Engineer: The target is a CAT RNA binding domain-containing protein from Corynebacterium: MKIVRVLNNNVVLATRDDGGEVVLTGWGLGFGKKAGQPVDKSKVKQVFVPEHGRNVDNMGSLLASLDLDYVDLATNLVDGVAGALIPHPESATVIALADHIQMSIKGRA

The starting binder is a nanobody: QVQLVESGGGLVQPGRSLRLSCAASGYSIRGYTIAWYRQAPGKQRELVASIIEFFDDDYADSVKGRFTISRDNGKNTVYLQMNSLKPEDTAVYYCNVFGTNYWGQGTQVTVSS

A model of the two together, with the target as the first chain:
Amino acid sequence: MKIVRVLNNNVVLATRDDGGEVVLTGWGLGFGKKAGQPVDKSKVKQVFVPEHGRNVDNMGSLLASLDLDYVDLATNLVDGVAGALIPHPESATVIALADHIQMSIKGRA
Amino acid sequence: QVQLVESGGGLVQPGRSLRLSCAASGYSIRGYTIAWYRQAPGKQRELVASIIEFFDDDYADSVKGRFTISRDNGKNTVYLQMNSLKPEDTAVYYCNVFGTNYWGQGTQVTVSS
């Protein structure tokens, strides 16, 4: 799997060997990396697969604006509430909730 | 309340098999890197195997060809199939969601004649 673009130190856009695109997150995953380099698998925390027809660059940009702790919190909240009702929530739902939580907590200083 | 519960450990003879399960609740493991670790008495905890979607599974050299990691996202569970067990595999086995402090209590595996 190779890096297409480094979005920040913790978020990269990558291409799988079969040509599919994903967003990868992990502490330090993008640090010191450049496009075309292999992904450091040992730093990958989570793989986000874009929904069919969705723009992976938009997903990546949204994730790059988020603290990964809020993504973990949103994942927990979606699974806790949605459980048996929504067994496979979309990545877009998790990301949107994480963004809302982050904006609500961090506020405007 | 995030919980990881390991199960499937036990006392077995060398050459036998065990299948460990790591069931997660209150936290979806889909898309996350999940790892099995083990710790024998008086030793440092060591990585045994890890699984992440779209990457090859990783294994410690000491278990390659004998252990297989797998996942069932529908059951929110990760498995470790341990074949051809040896006395040196004796340890408490833990699962962990990489990049988090989420650990289980562990399951004891003892391989002895």

How does it sit, numbering each chain sequentially rather than by an antibody scheme?

Analyst: All structures and binding outcomes here are computed, not measured. In CDR1, binder G31 and T33 pair backbone to backbone with target strand residues V47 and K45, while binder Y27 and Y32 hydrogen-bond to target D72. CDR2 sets I52, F54 and F55 against a largely hydrophobic target patch including L24, V44, V47 and V49. In CDR3, F98 lies along target K43, V44 and K45.

Engineer: Gain, loss or no change from G31K?

Analyst: A predicted loss. Glycine pairs with the backbone of target V47, and with lysine no reliable pose emerges. A long, charged side chain may fit poorly beside that strand.

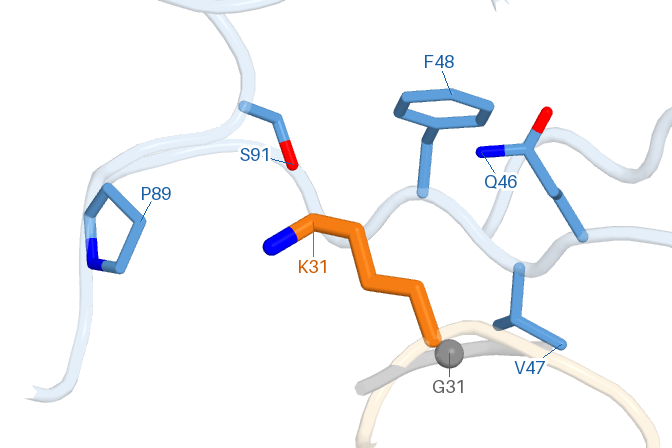
G31K near target Q46, V47 and F48, with the old side chain gray, the new one orange and target residues blue. Dashes in these pictures mark polar contacts in a single prediction; the description keeps to bonds found in a majority of the models.

Engineer: I'm considering ordering T100Y. Does it bind better or worse than the starting design?

Analyst: Worse; predicted binding drops. This CDR3 threonine only grazes target K45 and D72, and tyrosine merely brushes D72 and N76. Binder G99 also loses its backbone hydrogen bond to target K45, so the ring may disturb the loop for little return.

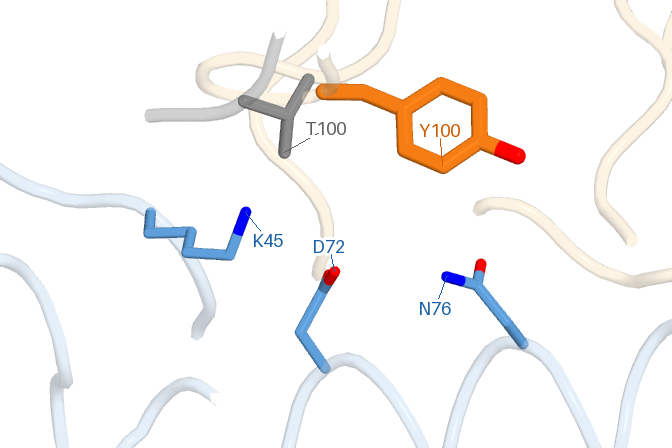
T100Y beside target K45, D72 and N76.

Engineer: True or false: G31N would cost some binding.

Analyst: False; it gains predicted binding. Asparagine keeps the backbone pairing with target V47 and adds a side-chain hydrogen bond to that residue's backbone. A short, neutral amide seems to suit this strand where lysine does not. Binder D58 also packs against target K41. This becomes the best design so far.

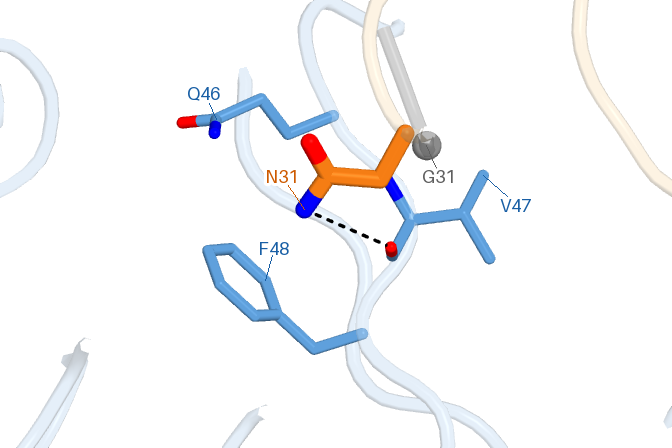
G31N with target Q46, V47 and F48.

Engineer: What would you expect from R30S+N31G on that design?

Analyst: Expect roughly unchanged binding. Binder R30 gives up its packing and hydrogen bond with target H88 for a serine that skims target Q46, and glycine removes the extra bond to target V47. Binder Y27 and T33 gain hydrogen bonds to target D79 and K45, respectively, which may compensate. The G31N design stays.

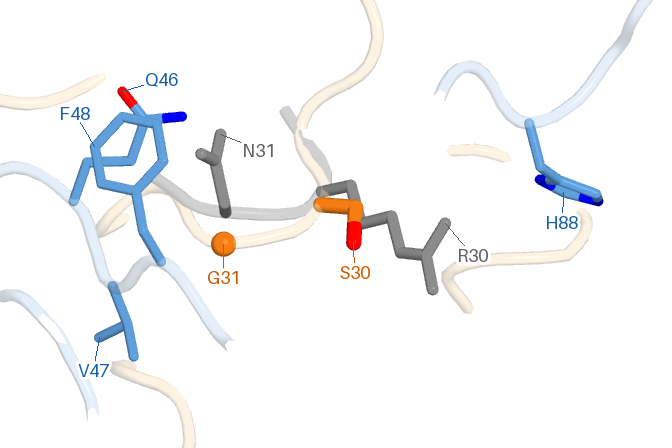
R30S+N31G near target Q46, V47, F48 and H88.

Engineer: Is F98Y a gain-of-affinity substitution?

Analyst: No, it reduces predicted affinity. Either ring lies against target K43, V44 and K45, and tyrosine adds a hydrogen bond to the backbone of target S42. The contacts don't explain the loss.

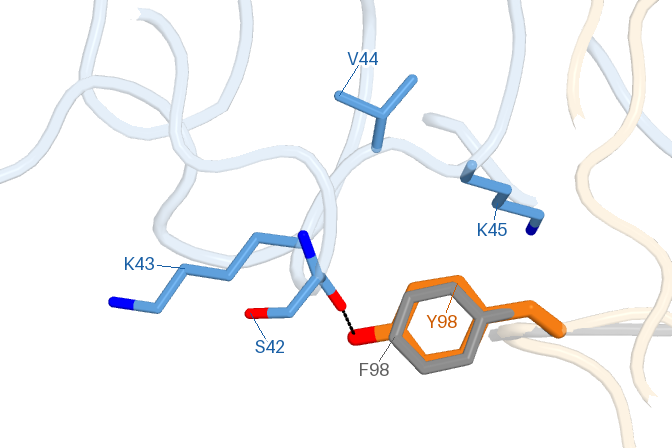
F98Y alongside target S42, K43, V44 and K45.

Engineer: Assess whether F54N+D58A damages binding.

Analyst: It does; modelled binding suffers badly. In CDR2, F54 covers target R16, V22, V47 and V49, while D58 rests on target K41. The variant cannot be placed with confidence. A small amide is probably a poor match for three valines, but the alanine may share the blame.

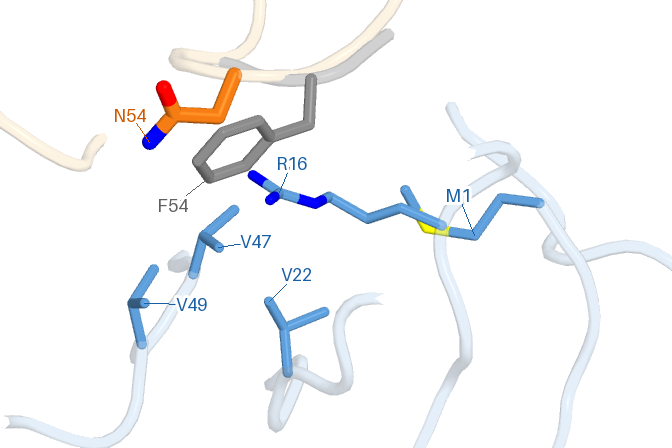
F54N among target R16, V22, V47 and V49.

Engineer: Does Y27N bring a gain, a loss or no change?

Analyst: A computed loss. Tyrosine hydrogen-bonds to D72 and leans on N76 in the target helix. Asparagine touches target N76 and D79 but lacks the D72 bond, plausibly because it is too short. Binder F98 also trades contact with target K45 for S42.

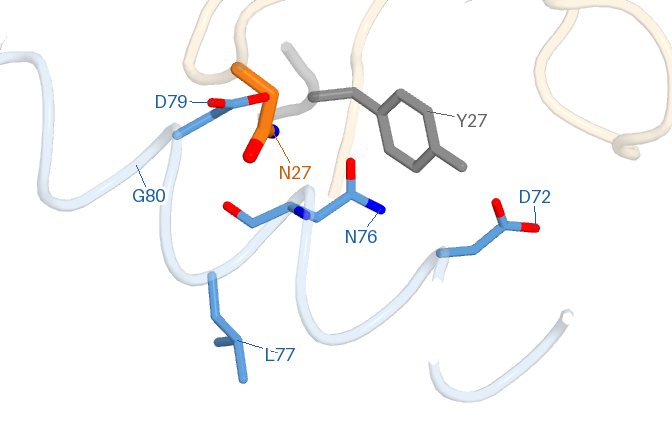
Y27N beside target D72, N76 and D79.

Engineer: If I order F55W, should it bind better or worse than the best design so far?

Analyst: Neither; the prediction is about the same. Tryptophan meets the same target residues as phenylalanine, M1, L24, V39, K41 and V44, while binder D58 loses its contact with target K41. The patch seems to accept a larger aromatic without rewarding it, so F55 stays.

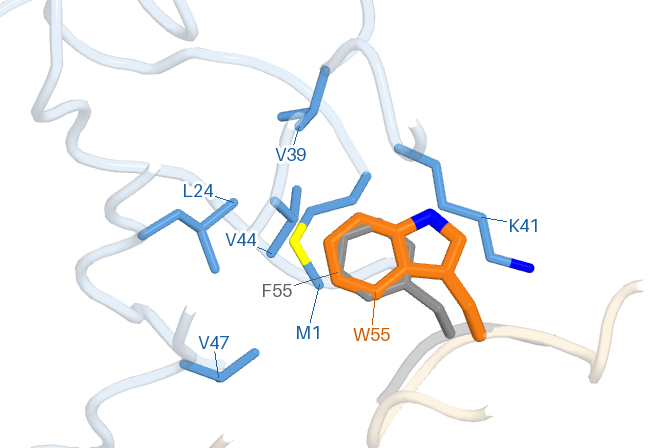
F55W among target M1, L24, V39, K41 and V44.

Engineer: True or false: Y32T+F55S would weaken binding.

Analyst: True, and the predicted loss is large, with no dependable pose. Binder Y32 lies against target K45 and Q46 and hydrogen-bonds to Q46 and D72, while binder F55 covers the patch around target L24. Small hydroxyl side chains probably cannot replace that reach and surface, though the two effects cannot be separated.

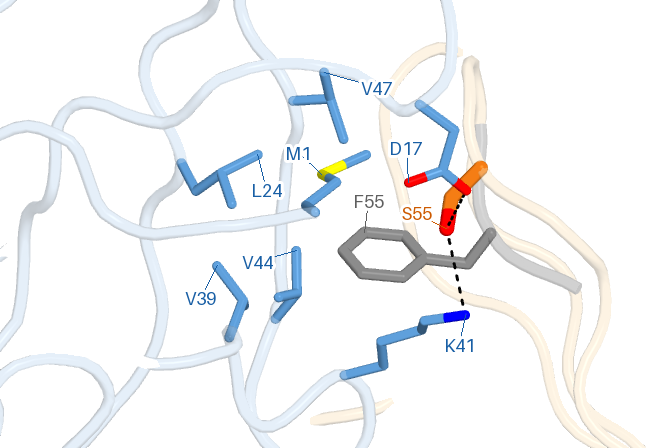
F55S with target M1, L24, V39, K41 and V44.

Engineer: What should I expect from Y27N+Y32D?

Analyst: Expect weaker binding, likely. Binder N27 hydrogen-bonds to target N76 and binder D32 to target Q46, but both bonds to target D72 disappear, along with the packing of the Y32 ring. Y27N is already unfavorable alone, so the aspartate's share is uncertain.

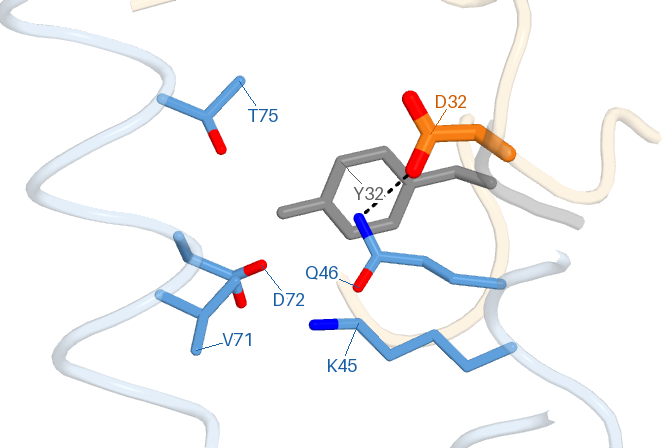
Y32D near target K45, Q46 and D72.

Engineer: Does R30F+I52F raise affinity?

Analyst: No, computed affinity falls sharply. Binder R30 bonds to target H88 and binder I52 sits against target V44 and V47, whereas the variant has no convincing placement. Phenylalanine cannot supply arginine's hydrogen bond, and a ring at 52 may crowd the strand. Either could be responsible.

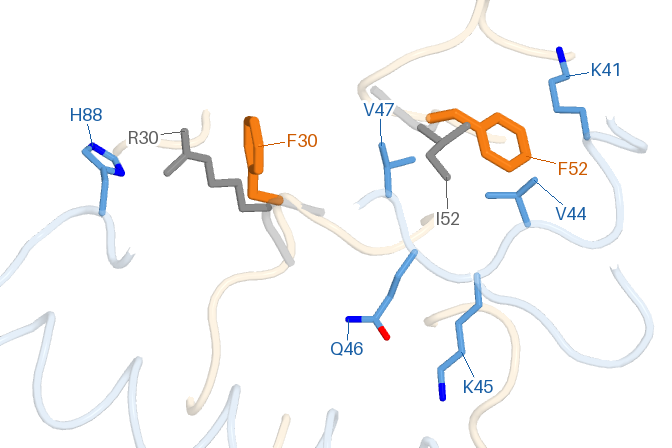
R30F+I52F laid onto the earlier design's pose, with target V44, V47 and H88.

Engineer: Assess whether G26R+I52T harms binding.

Analyst: It doesn't; predicted binding improves. In CDR1, G26 grazes target N76, and arginine extends that light contact to D79 and G80. Threonine at 52 keeps target V44 but leaves V47, and binder N31 loses its side-chain bond to target V47. These contacts don't account for the gain. Attraction between the arginine and acidic target D79 is possible, but neither substitution is isolated. Both carry forward with G31N.

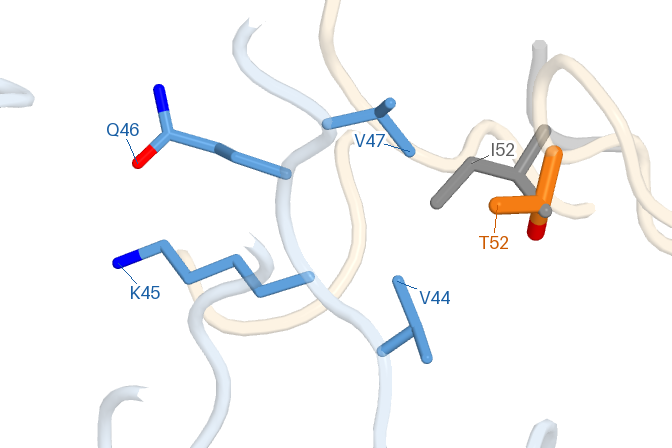
I52T beside target V44, K45, Q46 and V47.

Engineer: Gain, loss or no change from R30M+D56Y?

Analyst: A large predicted loss, leaving the pose uncertain. In the best design so far, binder R30 hydrogen-bonds to the backbone of target P89, and the backbone of binder D56 bonds to target K41. Methionine cannot make the first bond, and tyrosine replaces a negative charge near that lysine with bulk. Either or both may matter.

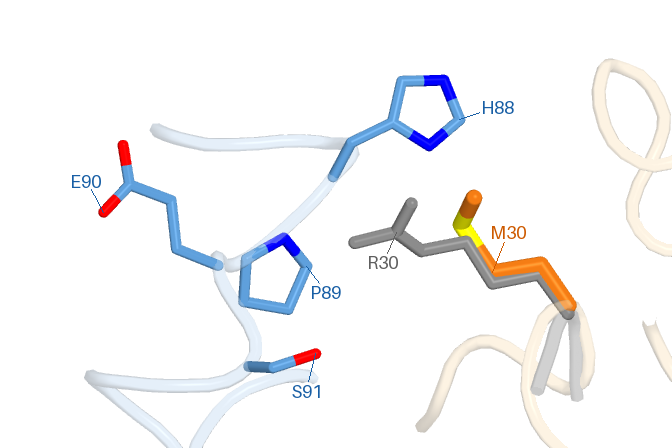
R30M laid onto the earlier design's pose, with target H88, P89 and E90.

Engineer: I'm weighing an order for S28N. Better or worse?

Analyst: Worse; modelled binding drops. The backbone of this CDR1 serine hydrogen-bonds to target D79. Asparagine loses that bond and only skims target T75, D79, P87 and P89, suggesting that the larger side chain keeps the loop from seating closely.

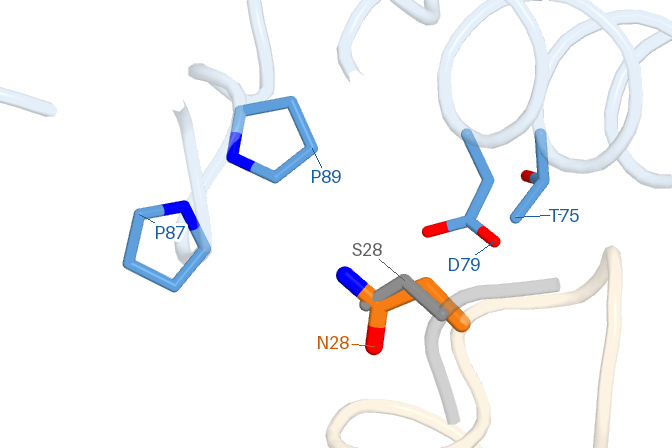
S28N near target T75, D79, P87 and P89.

Engineer: True or false: R30S alone would cost binding.

Analyst: False; computed binding increases. Serine gives up arginine's bond to target P89 and only brushes P87 and H88, but its neighbors gain. Binder S28 now bonds to the backbone of target P87 and packs against P89, and binder N31 bonds to target Q46. The small side chain may let CDR1 settle closer. Such a benefit could have offset the loss of asparagine in R30S+N31G. R30S is kept.

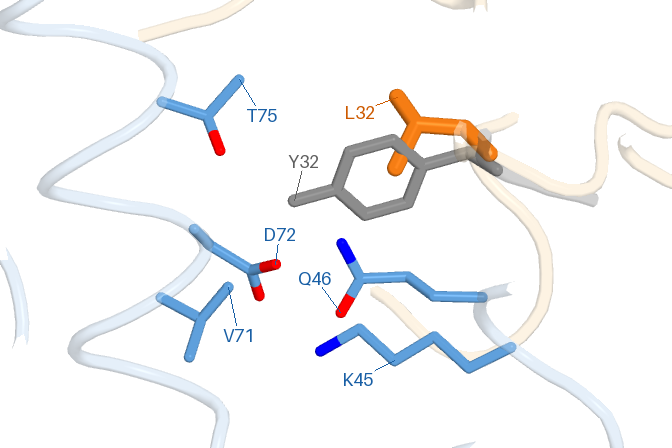
Y32L laid onto the earlier design's pose, with target K45, Q46 and D72.

Engineer: Taking the last two comparisons in their proper order, Y32L+D57E comes before R30S, on the design that still has R30. What would you expect from it?

Analyst: Expect much weaker binding, with no trustworthy pose. Leucine cannot reproduce the hydrogen bonds from binder Y32 to target Q46 and D72. Binder D57 scarcely meets target K41, so the tyrosine is the likelier cause, though it is not isolated. Neither is kept, and R30S then brings its predicted gain on that same design.

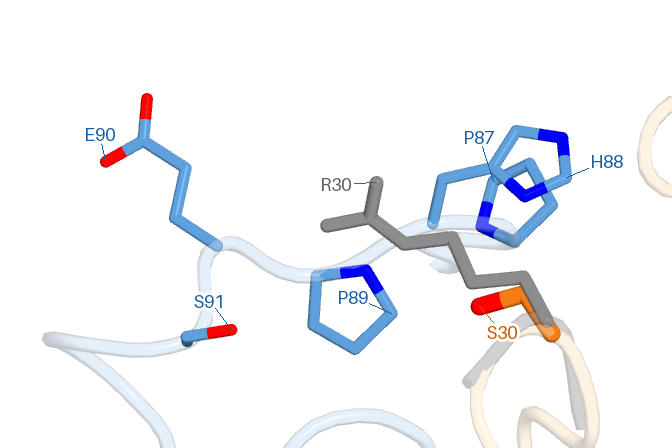
R30S beside target P87, H88 and P89.

Engineer: Which design is best overall?

Analyst: The one carrying G26R+R30S+G31N+I52T: QVQLVESGGGLVQPGRSLRLSCAASRYSISNYTIAWYRQAPGKQRELVASITEFFDDDYADSVKGRFTISRDNGKNTVYLQMNSLKPEDTAVYYCNVFGTNYWGQGTQVTVSS

It is predicted to bind far better than the start, with moderate confidence in the modelled interface.

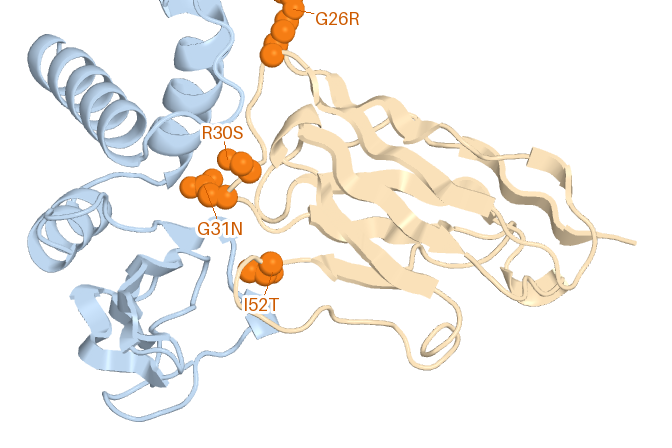
The final complex, with the target pale blue, the binder pale orange and side chains that differ from the start as orange spheres.

Engineer: What does this target want from a binder?

Analyst: The predictions favor backbone pairing from binder positions 31 and 33 to target V47 and K45, with asparagine at 31 adding hydrogen bonds. They favor tyrosines at 27 and 32 reaching target D72, and small serines at 28 and 30 beside the target loop around P89. Aromatics at binder 54 and 55 cover the hydrophobic patch, with phenylalanine or tryptophan acceptable at 55, and phenylalanine is preferred to tyrosine at 98. Binder R26 and T52 are supported only as a pair, and the evidence for Y32 and F54 also comes from paired substitutions.

On the binder, the predictions disfavor lysine at 31, asparagine at 27 or 28, tyrosine at 100, the pairs R30F+I52F and R30M+D56Y, and combinations that strip the aromatic rings from 32, 54 or 55.